Side-chain replacements in a minibinder against a DUF995 protein

The binder covered a patch of a DUF995 domain-containing protein from Pseudomonadota made up of a short helical stretch, some strand residues and several loops. This surface mixed exposed backbone and small side chains with aromatic rings and scattered charges. The structures were computed too, and what each sequence change did was judged from how a model rated the interface, not from any measurement.

Target sequence: MIRYRHFISFIAAASLSAFMAQGALAQSNGKAMPTNNPRAYLAVSNGTSATLGDTMKLSRTSAHFSLLKGQMILRYSDVWKSGSDTEFGGDVYQVLNADKFFSLNKGKNGFCDKPVRWITIKNSENTLGEGTIRLGMLSIDDWRKYNPNALGACSADSFQLK

Starting binder, 88 residues: SLIAMIEELIKAVQEGKPPDPDLIARIIEAMKELIPKVKDPIDLKMAEAALDRFIESINNPSTFFLRLTQAYNVANRILKNPELLKPQ

Here is the predicted structure of the unmutated complex.
Amino acid sequence: MIRYRHFISFIAAASLSAFMAQGALAQSNGKAMPTNNPRAYLAVSNGTSATLGDTMKLSRTSAHFSLLKGQMILRYSDVWKSGSDTEFGGDVYQVLNADKFFSLNKGKNGFCDKPVRWITIKNSENTLGEGTIRLGMLSIDDWRKYNPNALGACSADSFQLK
Amino acid sequence: SLIAMIEELIKAVQEGKPPDPDLIARIIEAMKELIPKVKDPIDLKMAEAALDRFIESINNPSTFFLRLTQAYNVANRILKNPELLKPQ
């Protein structure tokens, strides 16, 4: 009797550990993460719709927001392994045309008042539902120097794969 | 003014000071007074979203400065462009 309860406890603990490991790996994986082909995503909130538009077309090399002119040209940089940050993390992309995109939109690129130099994209299916991603925008020169209490991060929005 | 209050709060956070709850409440009230004056429906939705996200961030320290920055940018855009407001 006692031996069965301790054994059941170990199984439950192992199951919880496996579940947490799957959650951590899902930040950079998932069907809604960018591919080489552009795909359509829907804004999840009114705030996203009001600033970036109702739709986004996203690939590993481009991001087009329906409310903004032109597109961001992207190049993969690295993975941001920050499991405690709810807004930023996952795959990091450099915006190669940050200044040109900013000028084309007359300095109005969502909630950002400076050129967006980096986009972060992480899987958010475990928190926001199937097919969701969290898209962050940073205007700092080096995303590795991100400080949550300093200017430089200006947007974090959720999208769902259409 | 709303902008001056937000700038004071930004400075406090950057200096590592705890956010003043009275200043936060005054910013929220000033944004609530501004929002109904916004003329364009898209700008109105943006200002409402910025306020809602800022209020949510009060109990979420990891997002607080981000949402404060967004509120700052929206307030600046509207107040620097008075044509975005309804006639008084």
């Amino acid at each position: 009797m006692i031996r069965y309860r301790h054994f059941i406890s170990f199984i439950a603990a192992a199951s919880l550990s496996a579940f947490m490991a799957q959650g951590a790996l899902a930040q950079s994986n998932g069907k809604a993460m960018p591919t080489n082909n552009p795909r359509a995503y829907l804004a999840v909130s009114n705030g996203t719709s009001a600033t970036l538009g109702d739709t986004m077309k996203l690939s590993r090399t481009s991001a087009h927001f329906s409310l903004l002119k032109g597109q961001m040209i992207l190049r993969y940089s690295d993975v941001w392994k920050s499991g405690s940050d709810t807004e930023f993390g996952g795959d990091v992309y450099q915006v190669l045309n940050a200044d040109k995109f900013f000028s084309l939109n007359k300095g109005k690129n969502g909630f950002c008042d400076k050129p967006v130099r980096w986009i972060t994209i992480k899987n958010s299916e475990n928190t926001l539902g199937e097919g969701t991603i969290r898209l962050g925008m940073l205007s700092i020169d080096d995303w590795r120097k991100y400080n949550p209490n300093a200017l430089g991060a200006c947007s974090a929005d959720s999208f769902q794969l259409k | 003014s709303l902008i001056a209050m937000i700038e004071e709060l930004i400075k406090a956070v950057q200096e590592g000071k705890p956010p003043d709850p009275d200043l936060i409440a005054r910013i929220i009230e000033a944004m609530k007074e501004l929002i109904p004056k916004v003329k364009d429906p898209i700008d109105l939705k943006m200002a409402e979203a910025a306020l809602d996200r800022f209020i949510e961030s009060i109990n979420n320290p990891s997002t607080f400065f981000l949402r404060l920055t967004q509120a700052y940018n929206v307030a600046n855009r509207i107040l620097k462009n008075p044509e975005l407001l309804k006639p008084q």

The binder initially made its contacts mainly through helices 3 and 4. From helix 3, Met46 lay against target Thr51 and Phe111, while Arg53 formed a salt bridge with target Asp157. From helix 4, Phe65 and Leu66 supplied nonpolar contacts, and Gln70, Asn73 and Val74 gathered around target Phe111. Each step was built on the current lead, the best design up to that point, and compared with it.

1. Replacing binder Phe65 with Lys, in helix 4, ranked worse. The ring had rested on target Asn149, Ala150 and Leu151, and with lysine the model could not place the binder reliably. A charge probably suited this uncharged, partly greasy loop poorly. Phe65 stayed.

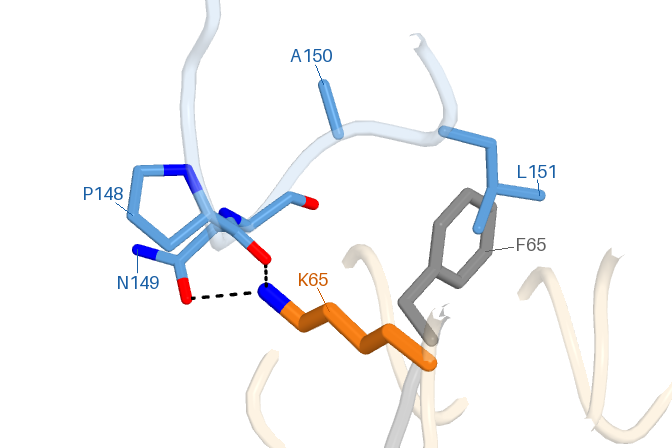
Binder Phe65 to Lys beside target Asn149, Ala150 and Leu151, with the old side chain gray, the new one orange and target residues blue. In every panel, a dashed line is a polar contact in that particular model; the discussion ignores those that don't recur across predictions.

2. Binder Asn73 to Asp, also in helix 4, was predicted to be harmful and was dropped. Asparagine had hydrogen-bonded to the backbone of target Phe111 and touched target Asp113. The variant gave no dependable arrangement to inspect, but aspartate lacks the amide's hydrogen-bond donor and would bring a negative charge near Asp113, either of which could explain the result.

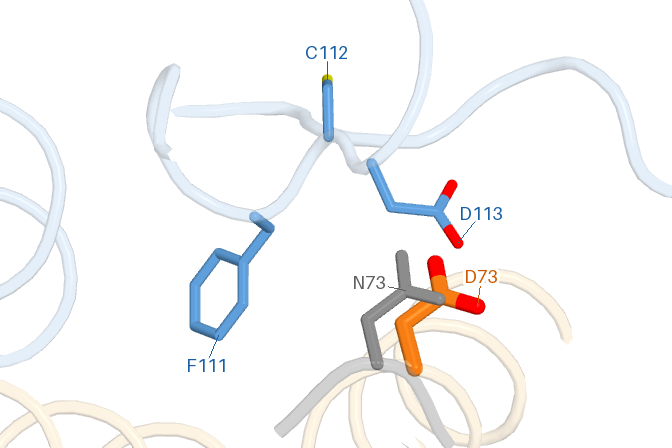
Binder Asn73 to Asp, with target Phe111, Cys112 and Asp113.

3. With binder Phe65 changed to Met, computed binding went up, and this became the current lead. Methionine kept the contacts with target Asn149 and Ala150 but gave up Leu151, which binder Ile10 now reached. Binder Leu66 also gained target Ala153, and binder Gln70 settled against target Cys154. A flexible nonpolar chain may have let its neighbors fit more closely than the rigid ring had.

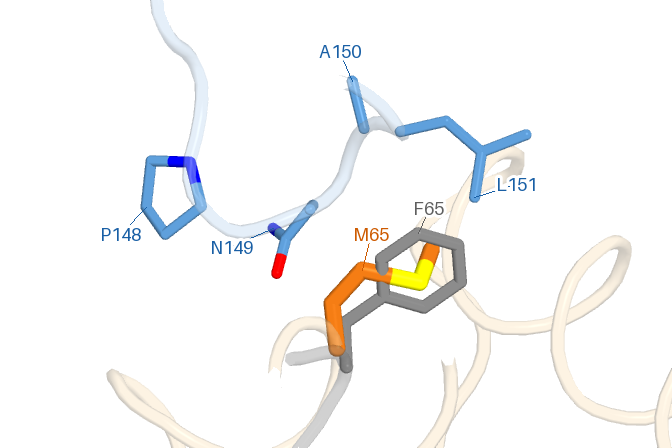
Binder Phe65 to Met, with target Pro148, Asn149, Ala150 and Leu151.

4. Binder Ala50 to Ile in helix 3, together with Met65 to Ile, came out far behind in the prediction, and neither was kept. Binder Ala50 had touched target Phe111, and Met65 had touched target Asn149 and Ala150. The variant's placement was too uncertain to read contacts from. Isoleucine branches close to the backbone and might have crowded either site, but the blame could not be divided.

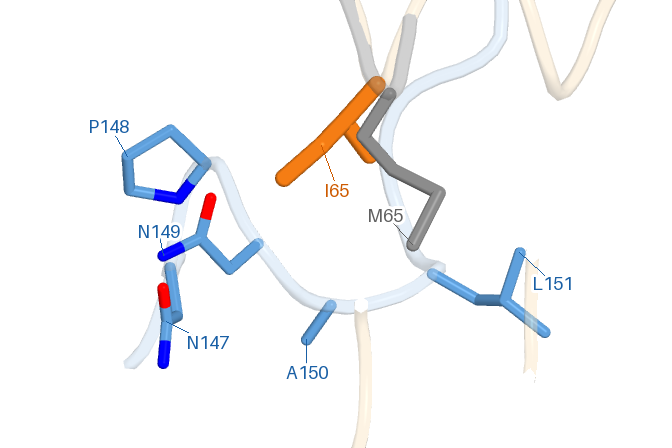
Binder Met65 to Ile near target Asn149, Ala150 and Leu151, with the variant laid onto the earlier design's pose.

5. Binder Met46 to Gln ranked better and was carried forward. Methionine had leaned on target Thr51 and Phe111, whereas glutamine also touched target Ala50 and hydrogen-bonded to its backbone. The two side chains have similar reach, so the gain plausibly came from the amide tip finding a polar partner.

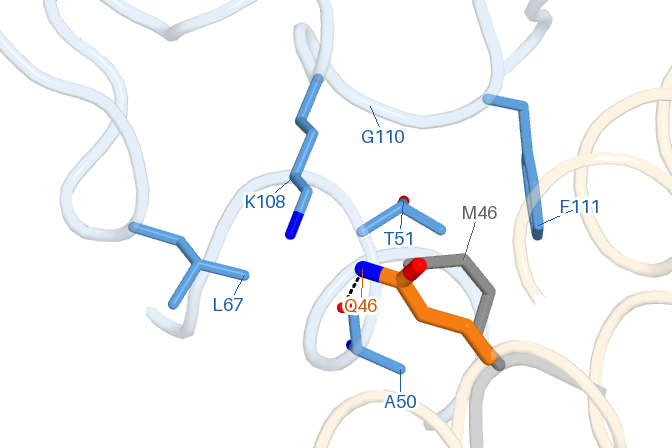
Binder Met46 to Gln, with target Ala50, Thr51 and Phe111.

6. Binder Val13 to Asn in helix 1, paired with Asn73 to His, ranked far worse and was discarded. Asn13 only grazed target Asn149, where valine had rested. His73 hydrogen-bonded to target Asp113 and the Leu151 backbone and touched Cys154, but lost the bond to the Phe111 backbone. Elsewhere, binder Gln14 gained a bond to the target Asn149 backbone and binder Asp40 a salt bridge with target Lys108, while binder Gln46 lost target Ala50 and binder Thr63 lost target Glu87. The new contacts apparently did not make up for the old ones, though neither replacement was tested alone.

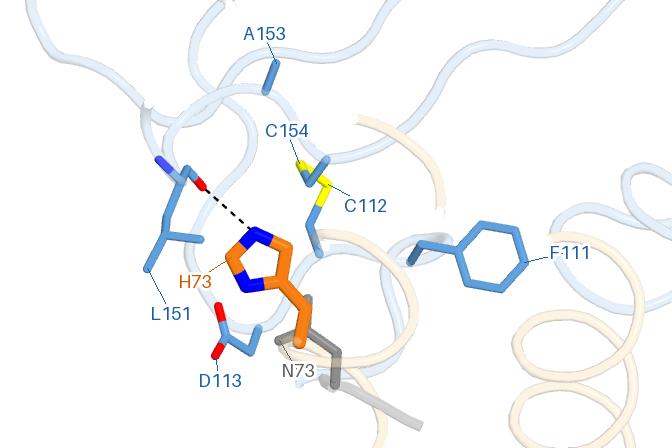
Binder Asn73 to His, with target Phe111, Asp113, Leu151 and Cys154.

7. Computed binding fell sharply when binder Asn73 was changed to Ala, so asparagine remained. Alanine still touched target Asp113 but had no side-chain group to bond with the Phe111 backbone, and binder Leu66 lost contact with target Phe88. Alongside the Asp and His variants, this suggested that the asparagine's particular hydrogen bond mattered.

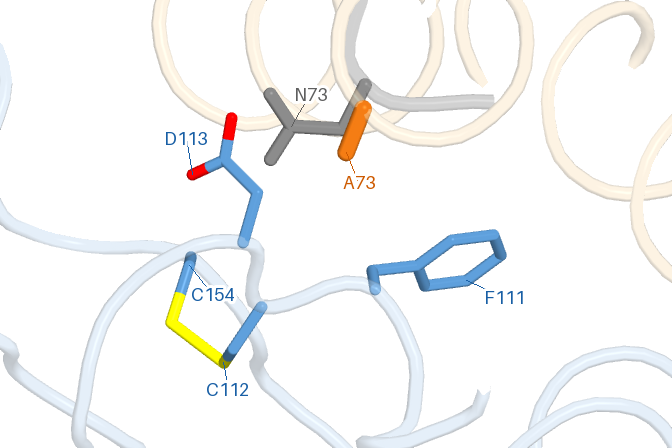
Binder Asn73 to Ala, with target Phe111, Asp113 and Cys154.

8. Binder Arg77 to Gln, in helix 4, was predicted to be harmless but no improvement, and was not adopted. Arginine had sat against the like-charged target Lys108. Glutamine removed that pairing and hydrogen-bonded to the target Gly110 backbone, while binder Gln46 lost some contact with target Ala50. These changes may have canceled out, or the charge pairing may have cost little.

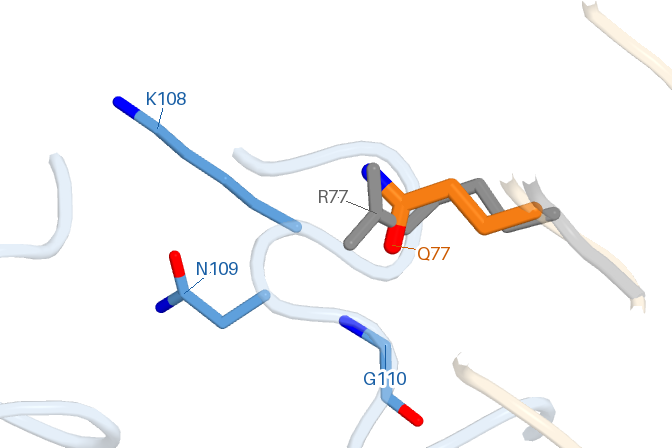
Binder Arg77 to Gln, with target Lys108, Asn109 and Gly110.

9. Changing binder Gln14 to Tyr, in helix 1, left the ranking about level and the current lead in place. Glutamine had only brushed target Asn149 and Leu151. Tyrosine lay against target Ala150, and binder Met65 and Thr69 gained contact with target Leu151. Extra coverage of this loop seemed to add little.

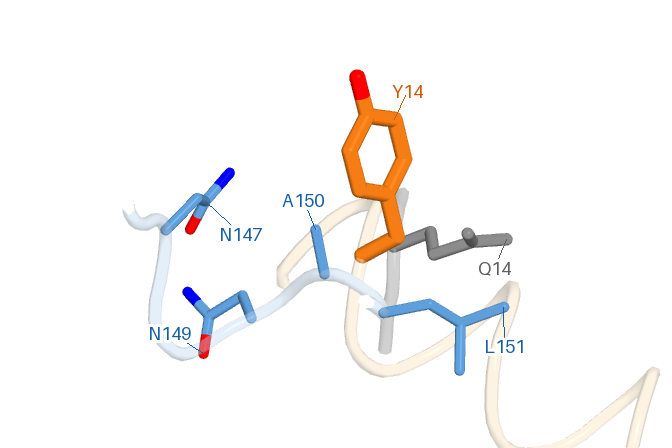
Binder Gln14 to Tyr, with target Asn149, Ala150 and Leu151.

10. Binder Met31 to Gln in helix 2, combined with Ser62 to Gln in the loop before helix 4, came out ahead in the prediction, and both entered the current lead. Position 31 had no lasting contact with the target in either form. Ser62 had skimmed target Thr86 and Pro148, while the longer Gln62 reached target Asp85. That contact was a plausible contributor, but the two replacements were never separated.

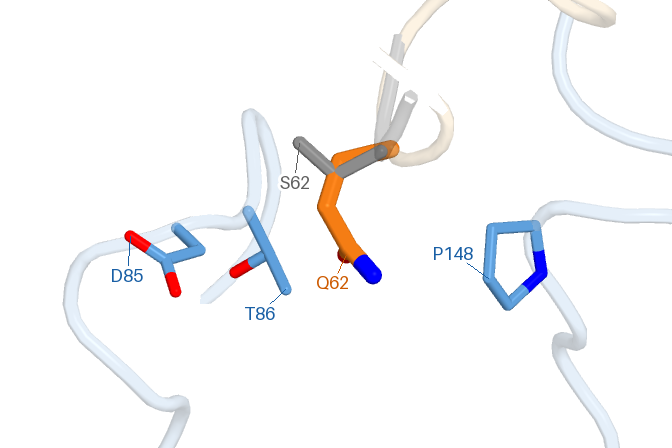
Binder Ser62 to Gln, with target Asp85, Thr86 and Pro148.

11. Binder Pro61 to Ala, in that same loop, plus Leu66 to Phe ranked far worse, and both were left behind. Ala61 lost proline's faint contacts with target Pro148 and Asn149. Phe66 kept leucine's contacts with target Ala153, Cys154 and Ser155 and added Phe88 and Ala156, but binder Gln70 no longer lay against Cys154. The ring may have displaced that neighbor, or removing proline may have loosened the loop.

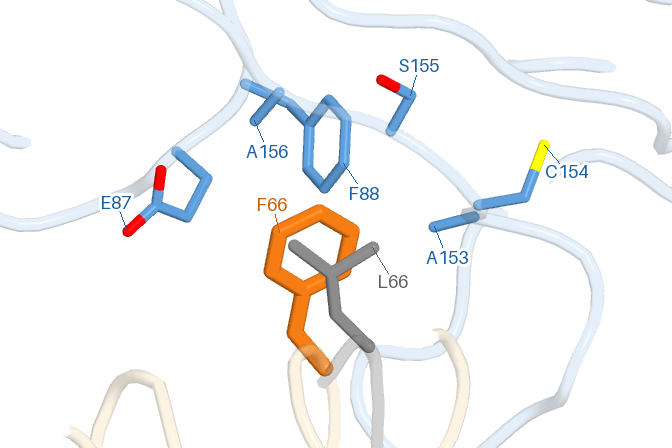
Binder Leu66 to Phe, with target Phe88, Ala153, Cys154, Ser155 and Ala156.

12. Binder Ala12 to Ser in helix 1 and Val38 to Ile in a loop made no real difference to computed binding and were not retained. Neither position held a steady contact with the target before or after, which fitted the result, although binder Asn73 gained some contact with target Phe111.

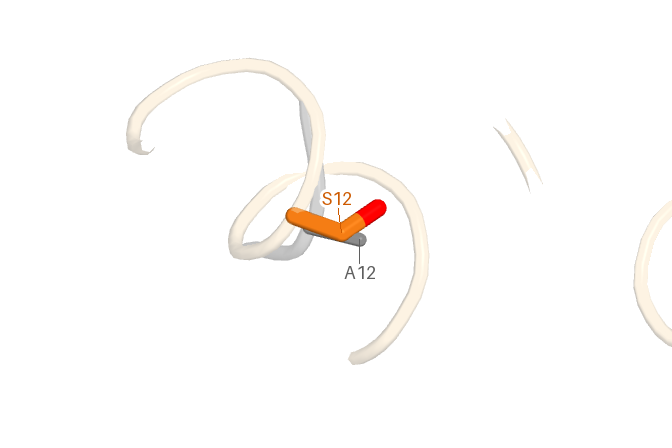
Binder Ala12 to Ser, with no target residue close enough to be drawn.

13. On its own, binder Ala50 to Val came out behind in the prediction, and alanine stayed. Both residues touched target Phe111, so the contacts did not explain the drop. Valine may have been too bulky against the ring, and it is also less comfortable in a helix.

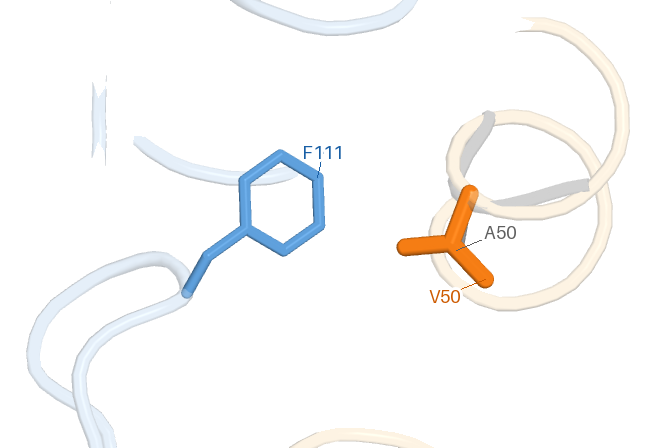
Binder Ala50 to Val, with target Phe111.

14. Binder Gln46 to Thr was predicted to be very harmful and was rejected. Threonine still touched target Thr51 and Phe111 but lost target Ala50, including the backbone hydrogen bond. Polarity alone was evidently not enough from a side chain this short, and its branching may also have strained helix 3.

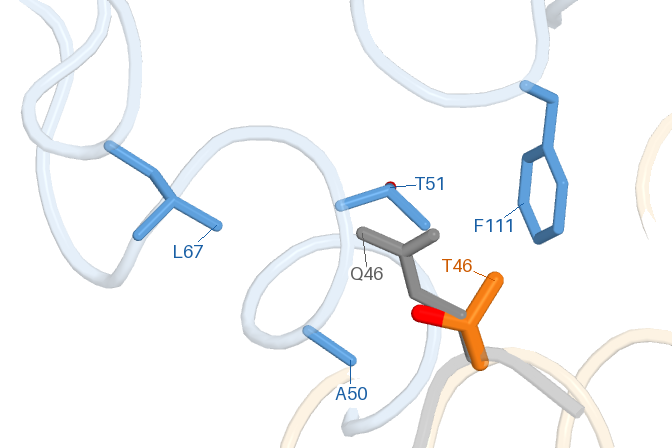
Binder Gln46 to Thr, with target Ala50, Thr51 and Phe111.

15. For binder Gln70 to Ile, computed binding went down steeply, and glutamine was kept. It had lain against target Phe111 and Cys154 and hydrogen-bonded to the Cys154 backbone. The variant sat differently on the target, with Ile70 meeting target Phe88 instead. Isoleucine's side chain cannot hydrogen-bond, so the replacement probably removed an anchor for helix 4.

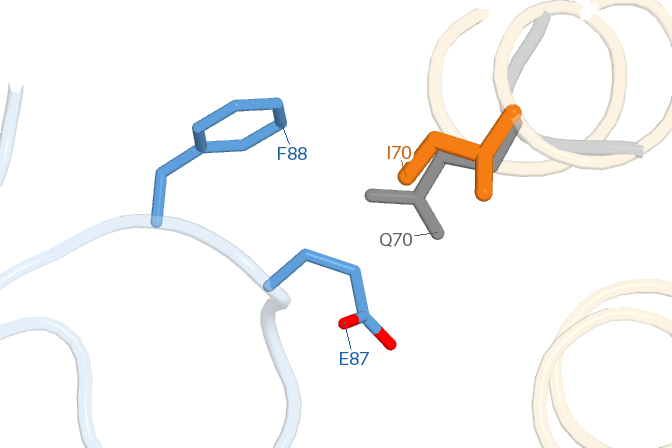
Binder Gln70 to Ile near target Glu87 and Phe88, with the old binder laid onto the new pose.

16. Binder Gln46 to Glu ranked far worse, leaving the current lead unchanged. The binder shifted, and glutamine's contacts with target Ala50, Thr51 and Phe111 gave way to a salt bridge with target Arg134, close to the like-charged target Glu87. Glutamate has the same reach but cannot donate a hydrogen bond, and its charge likely suited the original site poorly.

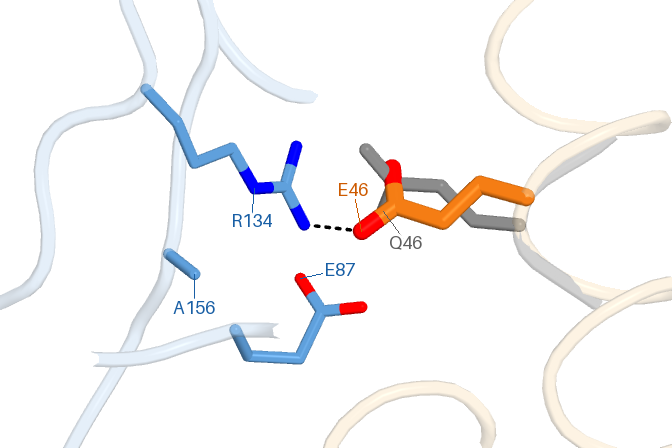
Binder Gln46 to Glu near target Glu87 and Arg134, with the old binder laid onto the new pose.

The best design overall came from step 10 and carried Met31 to Gln, Met46 to Gln, Ser62 to Gln and Phe65 to Met. It ranked far better than the start, and its interface was predicted with confidence.

Final binder: SLIAMIEELIKAVQEGKPPDPDLIARIIEAQKELIPKVKDPIDLKQAEAALDRFIESINNPQTFMLRLTQAYNVANRILKNPELLKPQ

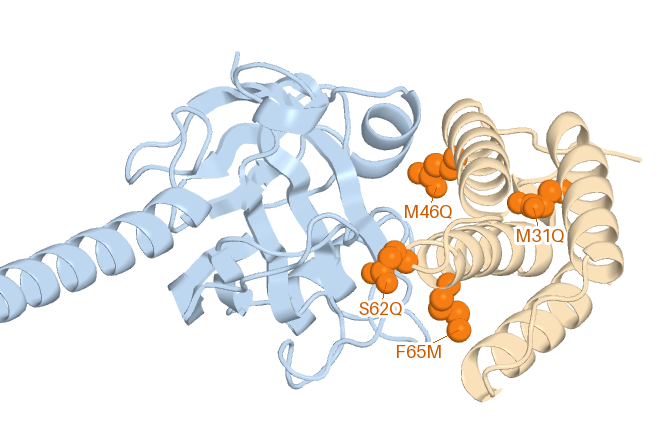
The whole final complex, with the target pale blue, the binder pale orange and side chains that differ from the start as orange spheres.

Above all, the predictions favored neutral amides that reached the target's backbone: binder Gln46 to target Ala50, Gln70 to Cys154, and Asn73 to Phe111. Around them they favored modest nonpolar side chains, with binder Ala50 against target Phe111 and a flexible Met65 on the target's Asn149 loop. Binder Leu66 along target Ala153 to Ser155 and Gln62 by target Asp85 belonged to the best design, though both positions were varied only in pairs. Binder Val74 on target Phe111 and the salt bridges from binder Arg53 to target Asp157 and binder Asp43 to target Lys108 were present but untested. Binder positions 12, 14, 38 and 77 tolerated the replacements tried.

The predictions disfavored acids at binder positions 46 and 73, shorter side chains at either, isoleucine at 70, lysine at 65 and branched bulk at 50. Added contacts did not reliably raise computed binding, so the models favored preserving the three backbone hydrogen bonds over covering more surface.